Q: One leucine on the target's last helix lies within reach of two neighbouring binder side chains. What are the two proteins?

A: The target is a thioredoxin-like protein from Mucorales fungi, and the binder is a nanobody. The structures are models, so every effect on binding is a prediction rather than a measurement.

Q: Take this as the target: MSHPLIVFSKTYCPYSKKAKAILDSFDYSSPYHIVEVDLRDDGDKVKQALGEISGRYTFPNVFVQGTSIGGASEIESMHQQDQLTALLRSEGIIT

And this as the starting binder: QVQLVESGGGLVQPGRSLRLSCAASGYTISGKIVAWYRQAPGKQRELVASIFLRGGTYYADSVKGRFTISRDNGKNTVYLQMNSLKPEDTAVYYCNVAVDDYWGQGTQVTVSS

Structure prediction before any mutation:
């Protein structure tokens, strides 16, 4: 709610690293939020909750305004097509 | 079961308009990223337009100013209004839900004099 962009991630996952690297290329007025699920004691519960909310049980899982916009493949595709910039701007996350 | 059904295609003369519809069933398109793609024979499928979570949009340069994507949440349907059609717009048009990778069967648009 107070975090319009959240990345659910695993610290060693190459796909999670790729998604974060893409998102890091933008200028944010406030840093986006990262949840490293592999560092949490309740990580399995978080994974289950994300699956119930989004239908995605894999990582990364990127949320904008409370809705999953996908993982690394979806983020990369949107970025390569200039969709990601338009999405983030339309949601007020970047200027 | 999720279905995306495109309709509204046809044969039209250059300069005319068509409105495509993508009706979803078994899936709520409100708050989702929905896109139109097109594929001409022998060419790669290309992104045409997207509508984002809260109504922001994206258009490919080749259609910007001529095409408008919109969503009617009450009908669970996304539209593509295509104005000033050109022969290069000839393609099969597909509706797609980007995140969950659902695709419609496509609707043919042919622009020919």
């Amino acid at each position: 709610m107070s975090h319009p962009l959240i990345v659910f991630s695993k610290t060693y996952c190459p796909y999670s690293k790729k998604a974060k690297a893409i998102l890091d290329s933008f200028d944010y007025s406030s840093p986006y939020h990262i949840v490293e699920v592999d560092l949490r004691d309740d990580g399995d519960k978080v994974k289950q909750a994300l699956g119930e909310i989004s239908g995605r049980y894999t990582f990364p899982n990127v949320f904008v305004q409370g809705t999953s916009i996908g993982g690394a493949s979806e983020i990369e595709s949107m970025h390569q097509q200039d969709q990601l910039t338009a999405l983030l701007r339309s949601e007020g996350i970047i200027t | 079961q999720v279905q995306l059904v495109e309709s509204g295609g046809g044969l039209v003369q250059p300069g005319r308009s068509l409105r495509l519809s993508c009706a979803a069933s078994g899936y709520t398109i409100s708050g989702k990223i929905v896109a139109w793609y097109r594929q001409a024979p022998g060419k790669q499928r290309e992104l045409v337009a997207s509508i984002f979570l809260r109504g922001g949009t994206y258009y490919a340069d080749s259609v910007k100013g001529r095409f408008t994507i919109s969503r009617d949440n009450g009908k669970n349907t996304v539209y593509l209004q295509m104005n000033s059609l050109k022969p290069e717009d000839t393609a099969v048009y597909y509706c797609n839900v980007a995140v969950d990778d659902y695709w419609g069967q496509g609707t043919q648009v042919t622009v020919s004099s």

How are the variants compared?

A: Each is built on the template, the best design so far, and replaces it only by ranking higher. Edited residues belong to the binder, and the residues they touch belong to the target. Numbering is sequential along each chain, not an antibody scheme.

Q: In Y58D/V99P, Tyr58 of CDR2 hydrogen-bonds to the Gln81 backbone and rests against Asp82 and Ala86, while Val99 of CDR3 touches Ile69. How would these edits change engagement?

A: They are predicted to weaken it greatly, with no reliable binding position emerging. Losing the ring while stiffening CDR3 may be too much for this template.

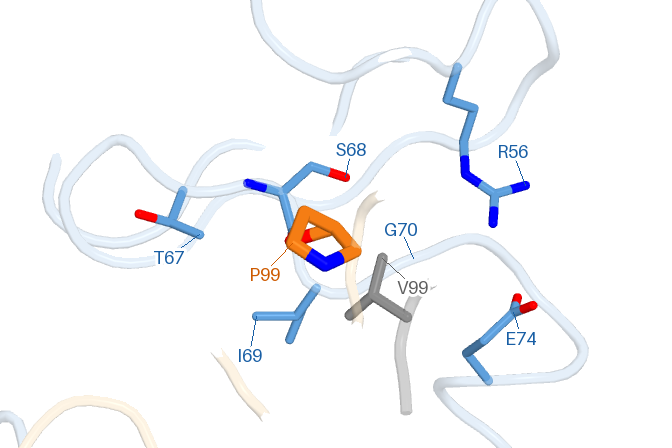
V99P near target Ile69 and Glu74, with the old side chain gray, the new one orange and target residues blue. Dashes in these pictures mark polar contacts in a single prediction; only those that persist from model to model count as bonds in the text.

Q: F52D/Y58D also replaces Phe52, a CDR2 residue lying against Ala86 and the helix leucine, Leu87. Beneficial, detrimental or neutral?

A: Strongly detrimental in the prediction, and the binder's placement is uncertain. Aspartate at 52 would put a charge against nonpolar side chains, probably a costly exchange.

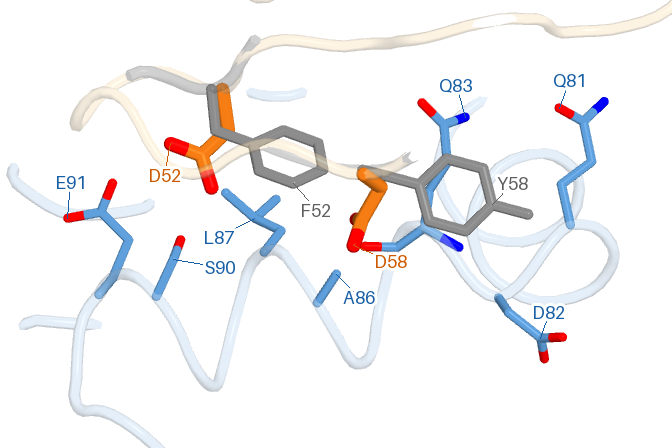
F52D/Y58D laid onto the earlier design's pose, near target Asp82, Ala86 and Leu87.

Q: F52Y/R54K changes that ring and Arg54 of CDR2, which touches Gln65 and forms a salt bridge with Glu91. Is affinity left intact?

A: No, predicted affinity drops sharply, and no dependable complex forms. Both edits look conservative, but tyrosine's hydroxyl needs room and a partner, and lysine lacks arginine's broad hydrogen-bonding head. Either could matter.

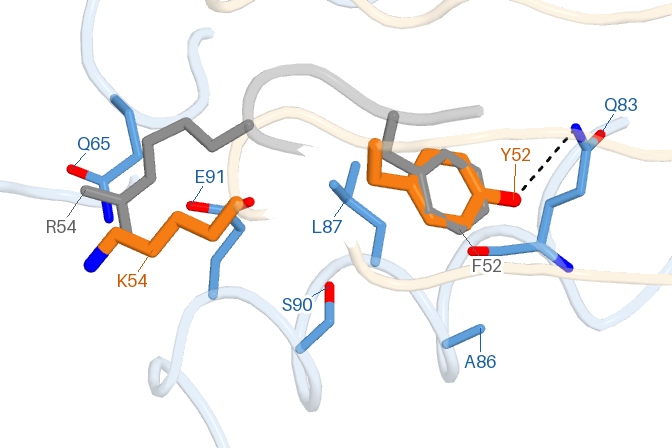
F52Y/R54K near target Gln65, Leu87 and Glu91.

Q: G56R/Y58R replaces Gly56, which grazes Ser90, and Tyr58, beside Gln81, Asp82 and Ala86. What follows for binding?

A: It is expected to become much weaker, with the docking unresolved. Two long, positive side chains may crowd CDR2 against the target helix.

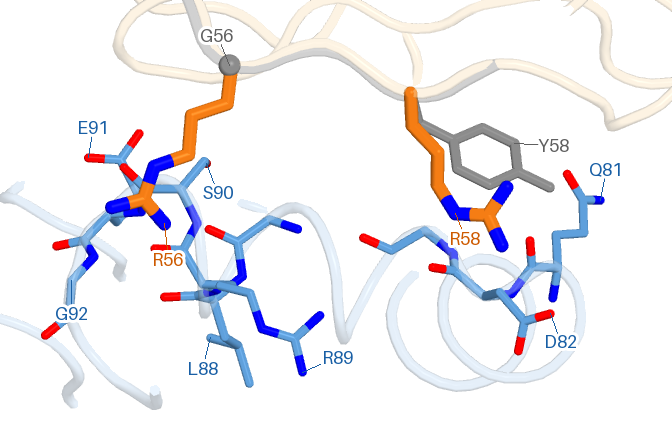
G56R/Y58R laid onto the earlier design's pose, near target Asp82, Arg89 and Ser90.

Q: I33F/Y58R pairs the same tyrosine edit with a change to Ile33 of CDR1, which touches Ile69. Is that bad news?

A: Yes, predicted binding is weaker and the arrangement unclear. Arginine might seem a partner for target Asp82, but nothing establishes that pairing, and the ring at 33 may be too bulky.

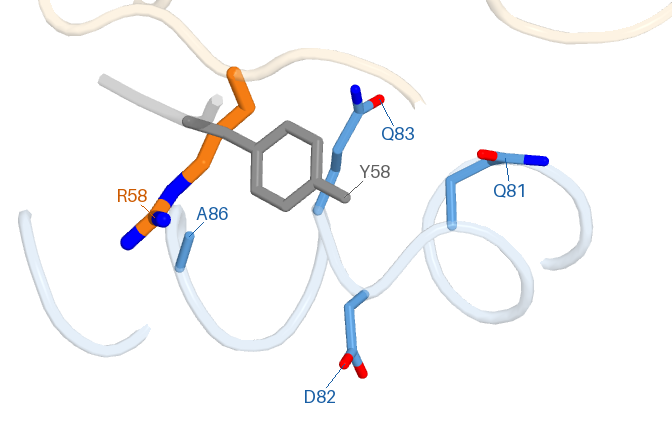
Y58R near target Gln81, Asp82 and Ala86.

Q: In S50T/Y58K, Ser50 of CDR2 hydrogen-bonds to Gln83, and Tyr58 to the Gln81 backbone. What happens to engagement?

A: It weakens in the model, which settles on no trustworthy fit. Threonine keeps the hydroxyl, though its methyl could misalign it, and lysine cannot supply tyrosine's flat face.

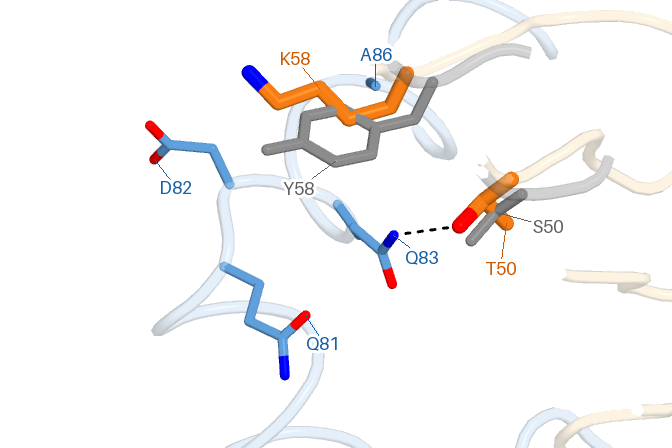
S50T/Y58K near target Gln81, Asp82 and Gln83.

Q: F52L/Y58L exchanges both aromatic residues that meet Ala86 for leucine. Which label fits?

A: Detrimental, by a large predicted margin, and the binder finds no clear seat. Being hydrophobic is apparently not enough, and size and shape may matter as well.

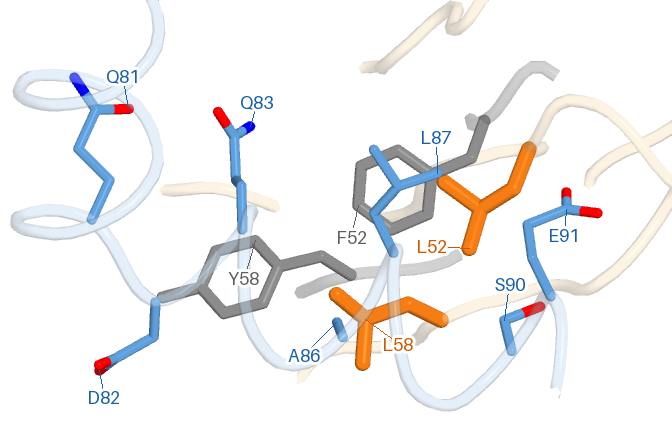
F52L/Y58L near target Asp82, Ala86 and Leu87.

Q: V99Y/D100T alters Val99, against Ile69, and Asp100, which has no lasting target contact. Does affinity hold?

A: No, computed affinity drops, and the pose is doubtful. Tyrosine may be too large beside Ile69, or losing the aspartate may reshape CDR3.

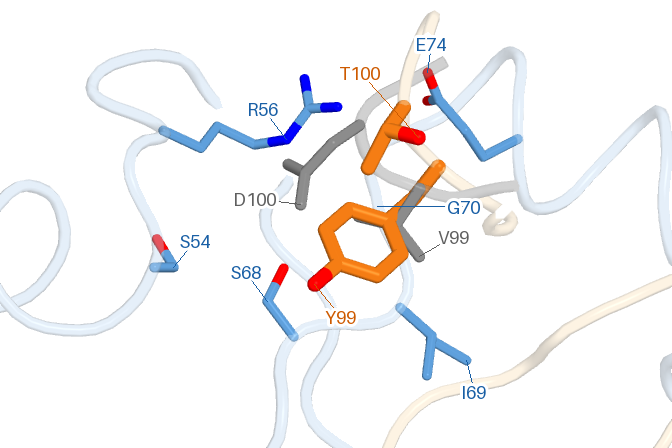
V99Y/D100T near target Ser68, Ile69 and Glu74.

Q: I33M/R54N changes Ile33, on Ile69, and Arg54, on Gln65 and Glu91. What is the consequence?

A: Binding is predicted to become far weaker, without a credible complex. Asparagine is short and neutral, so it cannot keep the salt bridge, and flexible methionine may add to the cost.

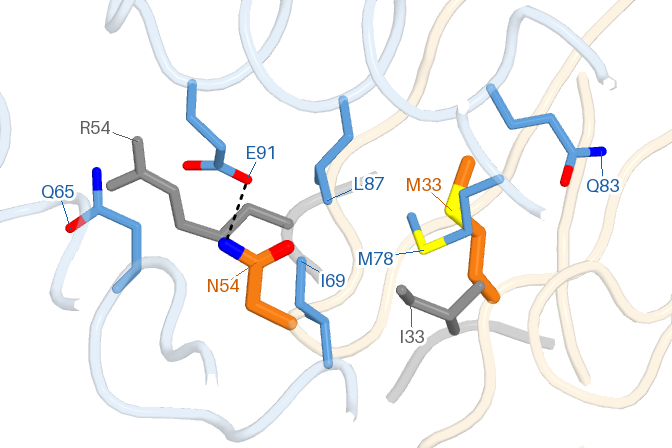
I33M/R54N near target Gln65, Ile69 and Glu91.

Q: F52Q/L53H replaces Phe52, on Ala86 and Leu87, and Leu53, which touches Val64, Thr67 and Leu87. Good news or bad?

A: Very bad, according to the prediction, which cannot place the binder with confidence. These two residues cover a largely nonpolar patch between strand and helix, where polar groups would probably give up water for little return.

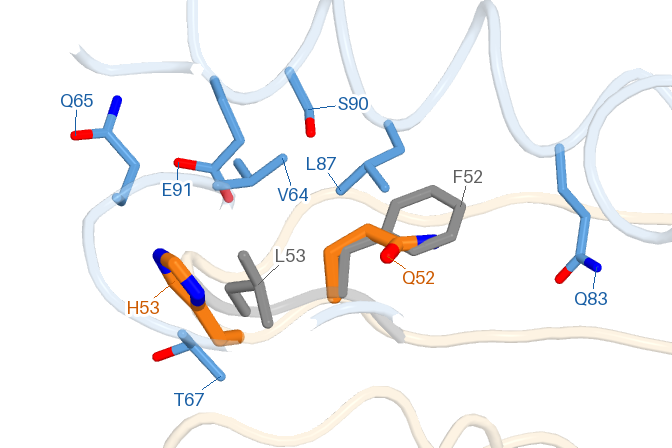
F52Q/L53H laid onto the earlier design's pose, near target Val64, Thr67 and Leu87.

Q: Y58D/D101N replaces Tyr58, with its Gln81, Asp82 and Ala86 contacts, and Asp101 of CDR3, which has no steady partner. How does engagement change?

A: It is predicted to strengthen, and both edits enter the template. Asp58 keeps only Ala86, Asn101 gains no steady contact, and the binder's framework Leu47 loses Gln81, so the contacts do not explain the gain. Y58D also appears in two losing variants, which hints that D101N helps, though it is never tested alone.

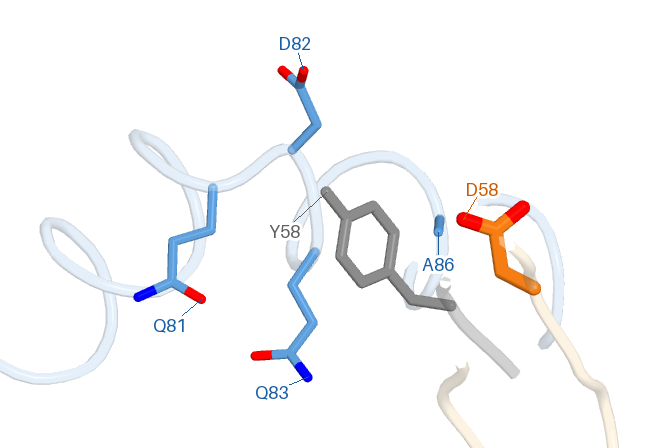
Y58D near target Gln81, Asp82 and Ala86.

Q: In this template, Arg54 adds a backbone hydrogen bond with Glu91 to its salt bridge and Gln65 contact, and Val99 still touches Ile69. Is R54S/V99I beneficial, detrimental or neutral?

A: Heavily detrimental, as modelled, with no convincing binding mode. Isoleucine is a modest enlargement, so the likelier cause is serine's lack of reach and charge.

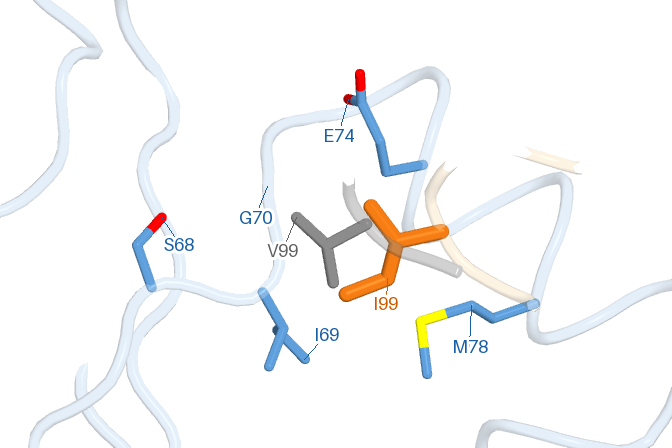
V99I near target Ile69, Glu74 and Met78.

Q: R54K/V99W alters the same partners of Glu91 and Ile69. Does affinity survive?

A: No, it is expected to fall steeply, and the binder's position is undetermined. Lysine keeps the charge but perhaps not the geometry, while tryptophan may overfill the space by Ile69.

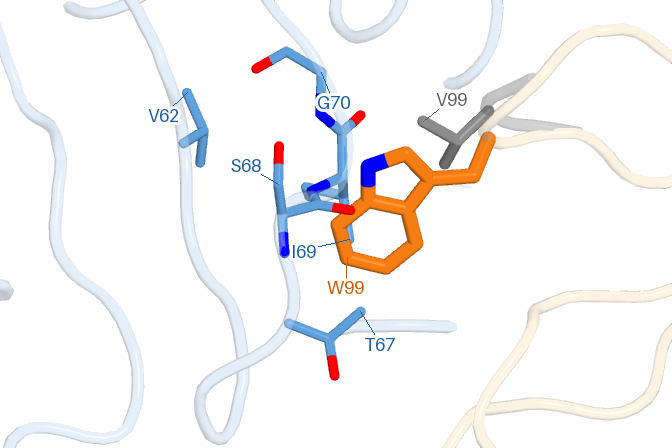
V99W laid onto the earlier design's pose, near target Thr67, Ser68 and Ile69.

Q: Phe52 now touches Gln83, Ala86, Leu87 and Ser90, and Leu53 touches Val64, Thr67, Leu87 and Glu91. What does F52Y/L53P do to binding?

A: Predicted binding becomes much weaker, and no firm pose appears. Proline would cover less of the patch and could bend CDR2, and the added hydroxyl may also fit poorly.

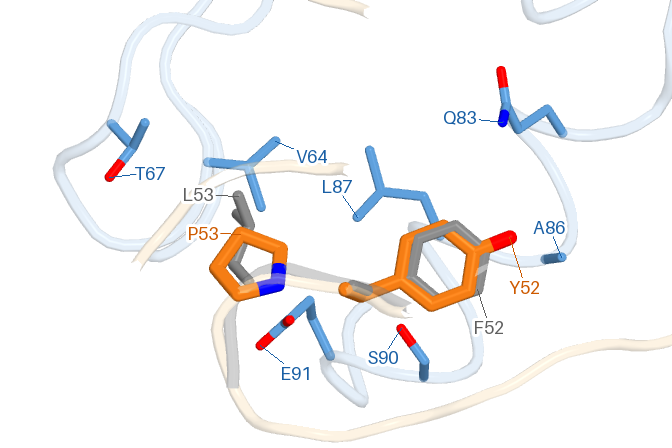
F52Y/L53P laid onto the earlier design's pose, near target Val64, Ala86 and Leu87.

Q: F52I/V99K replaces Phe52, along that helix, and Val99, on Ile69. Is it bad news?

A: Yes, a large loss is predicted, with the docking left uncertain. Branched isoleucine probably cannot match the ring's spread, and lysine brings a charge to a nonpolar contact.

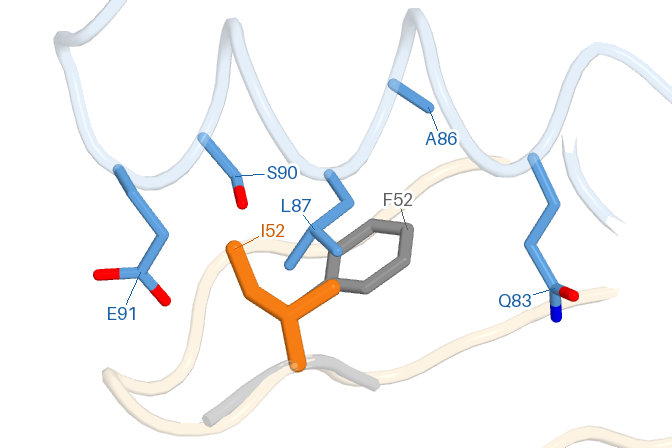
F52I laid onto the earlier design's pose, near target Ala86, Leu87 and Ser90.

Q: F52L/R54K changes the ring over Leu87 and the arginine at Glu91. How would engagement respond?

A: It weakens markedly in the prediction, with no well-defined complex. Hydrophobicity and charge are both preserved, which suggests that at least one position depends on exact shape.

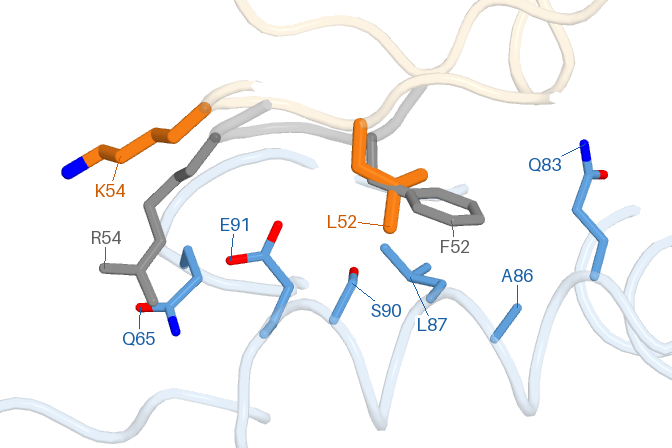
F52L/R54K laid onto the earlier design's pose, near target Gln65, Leu87 and Glu91.

Q: G31Y/A98N enlarges Gly31 of CDR1, which brushes Thr67, and Ala98 of CDR3, which brushes Gln83. What label does it get?

A: Detrimental, as computed. Tyr31 still only skims Thr67, while Asn98 gains a hydrogen bond to Gln83. The contacts do not explain the loss, but a new hydrogen bond may not repay the cost of burying a polar group.

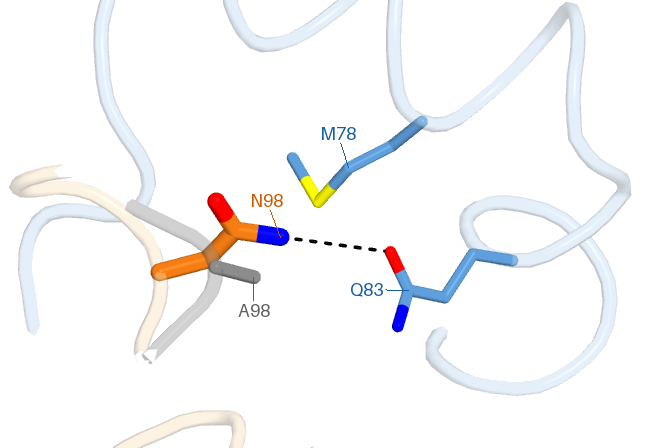
A98N near target Met78 and Gln83.

Q: L53F/V99P replaces Leu53, on Val64, Thr67, Leu87 and Glu91, and Val99, on Ile69. Is affinity unchanged?

A: No, predicted affinity increases, and both edits join the template. Phe53 keeps Val64, Thr67 and Leu87 but not Glu91, and Pro99 touches Glu74 as well as Ile69. Elsewhere on the binder, Ile33 gains Gln83, Tyr37 hydrogen-bonds to the Gln81 backbone, and Leu47 trades Gln83 for Asp82.

The ring may fill the nonpolar patch better while proline steadies CDR3, though their shares cannot be separated. Asp58 and Pro99 lose together on the starting design, so their effect seems to depend on the rest of the binder.

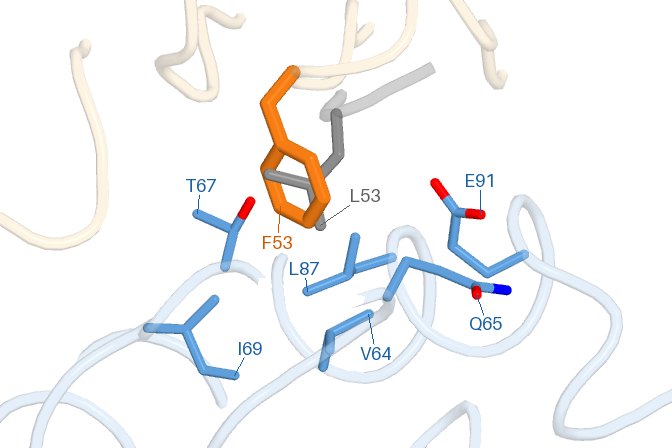
L53F near target Val64, Thr67 and Leu87.

Q: K32G/D58Y removes Lys32 of CDR1, which has no steady partner, and Asp58, which now touches Ala86 and forms a salt bridge with Arg89. What is the consequence for binding?

A: It is predicted to become stronger, and this variant becomes the template. Gly32 has no steady contact either, Tyr58 rests on Ala86 without the salt bridge, and the binder's Asn101 loses a hydrogen bond to Ser77. The contacts offer no clear explanation. Glycine may relax CDR1, or the ring may cover Ala86 better.

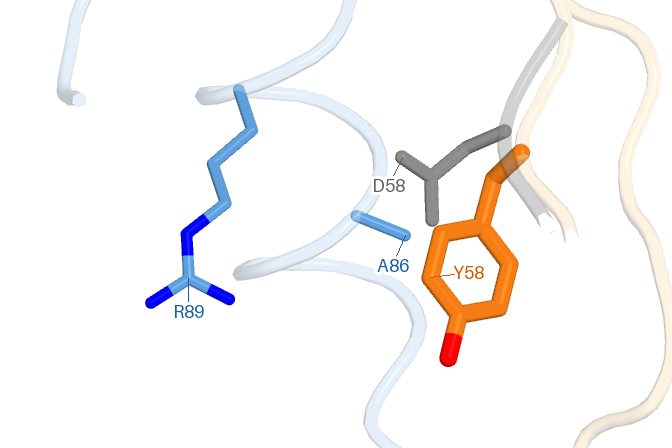
D58Y near target Ala86 and Arg89.

Q: Which design is best overall?

A: That one, which carries K32G/L53F/V99P/D101N relative to the start, with Tyr58 restored. It ranks far above the starting binder, and its interface is predicted with confidence.

Its sequence is: QVQLVESGGGLVQPGRSLRLSCAASGYTISGGIVAWYRQAPGKQRELVASIFFRGGTYYADSVKGRFTISRDNGKNTVYLQMNSLKPEDTAVYYCNVAPDNYWGQGTQVTVSS

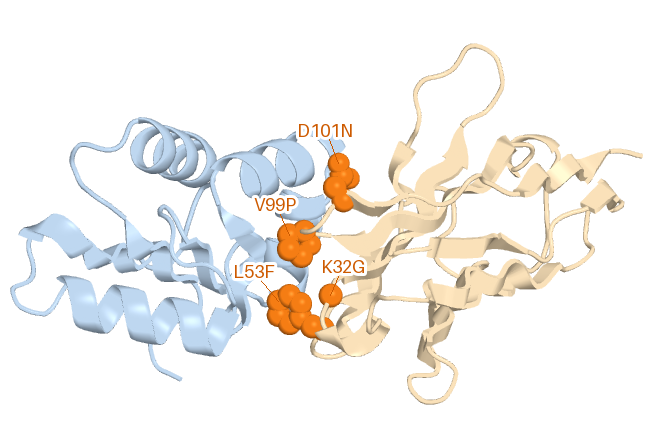
The whole final complex, with the target pale blue, the binder pale orange and side chains that differ from the start as orange spheres.

Q: What does this target want from a binder?

A: The predictions favor a CDR2 that covers the nonpolar patch between strand and helix. In the best design, Phe52 lies on Ala86, Leu87 and Ser90, and Phe53 on Val64, Thr67 and Ile69. Beside them, Arg54 hydrogen-bonds to Gln65 and forms the salt bridge with Glu91. Binder Ile33 adds cover on Gln83 and Leu87, and Tyr58 on Ala86, although aspartate at 58 can also serve.

In CDR3, they favor compact side chains, with Ala98 on Met78 and Pro99 on Ile69 and Glu74. Neutral polar groups meet the target's glutamines: binder Ser50 hydrogen-bonds to Gln83, and Tyr37 and Asn101 to Gln81.

They disfavor replacing Phe52 or Arg54, even conservatively, as well as histidine or proline at 53, positive charge at 58, and large or charged residues at 99. Every edit comes in a pair, so these preferences are inferred from patterns across variants.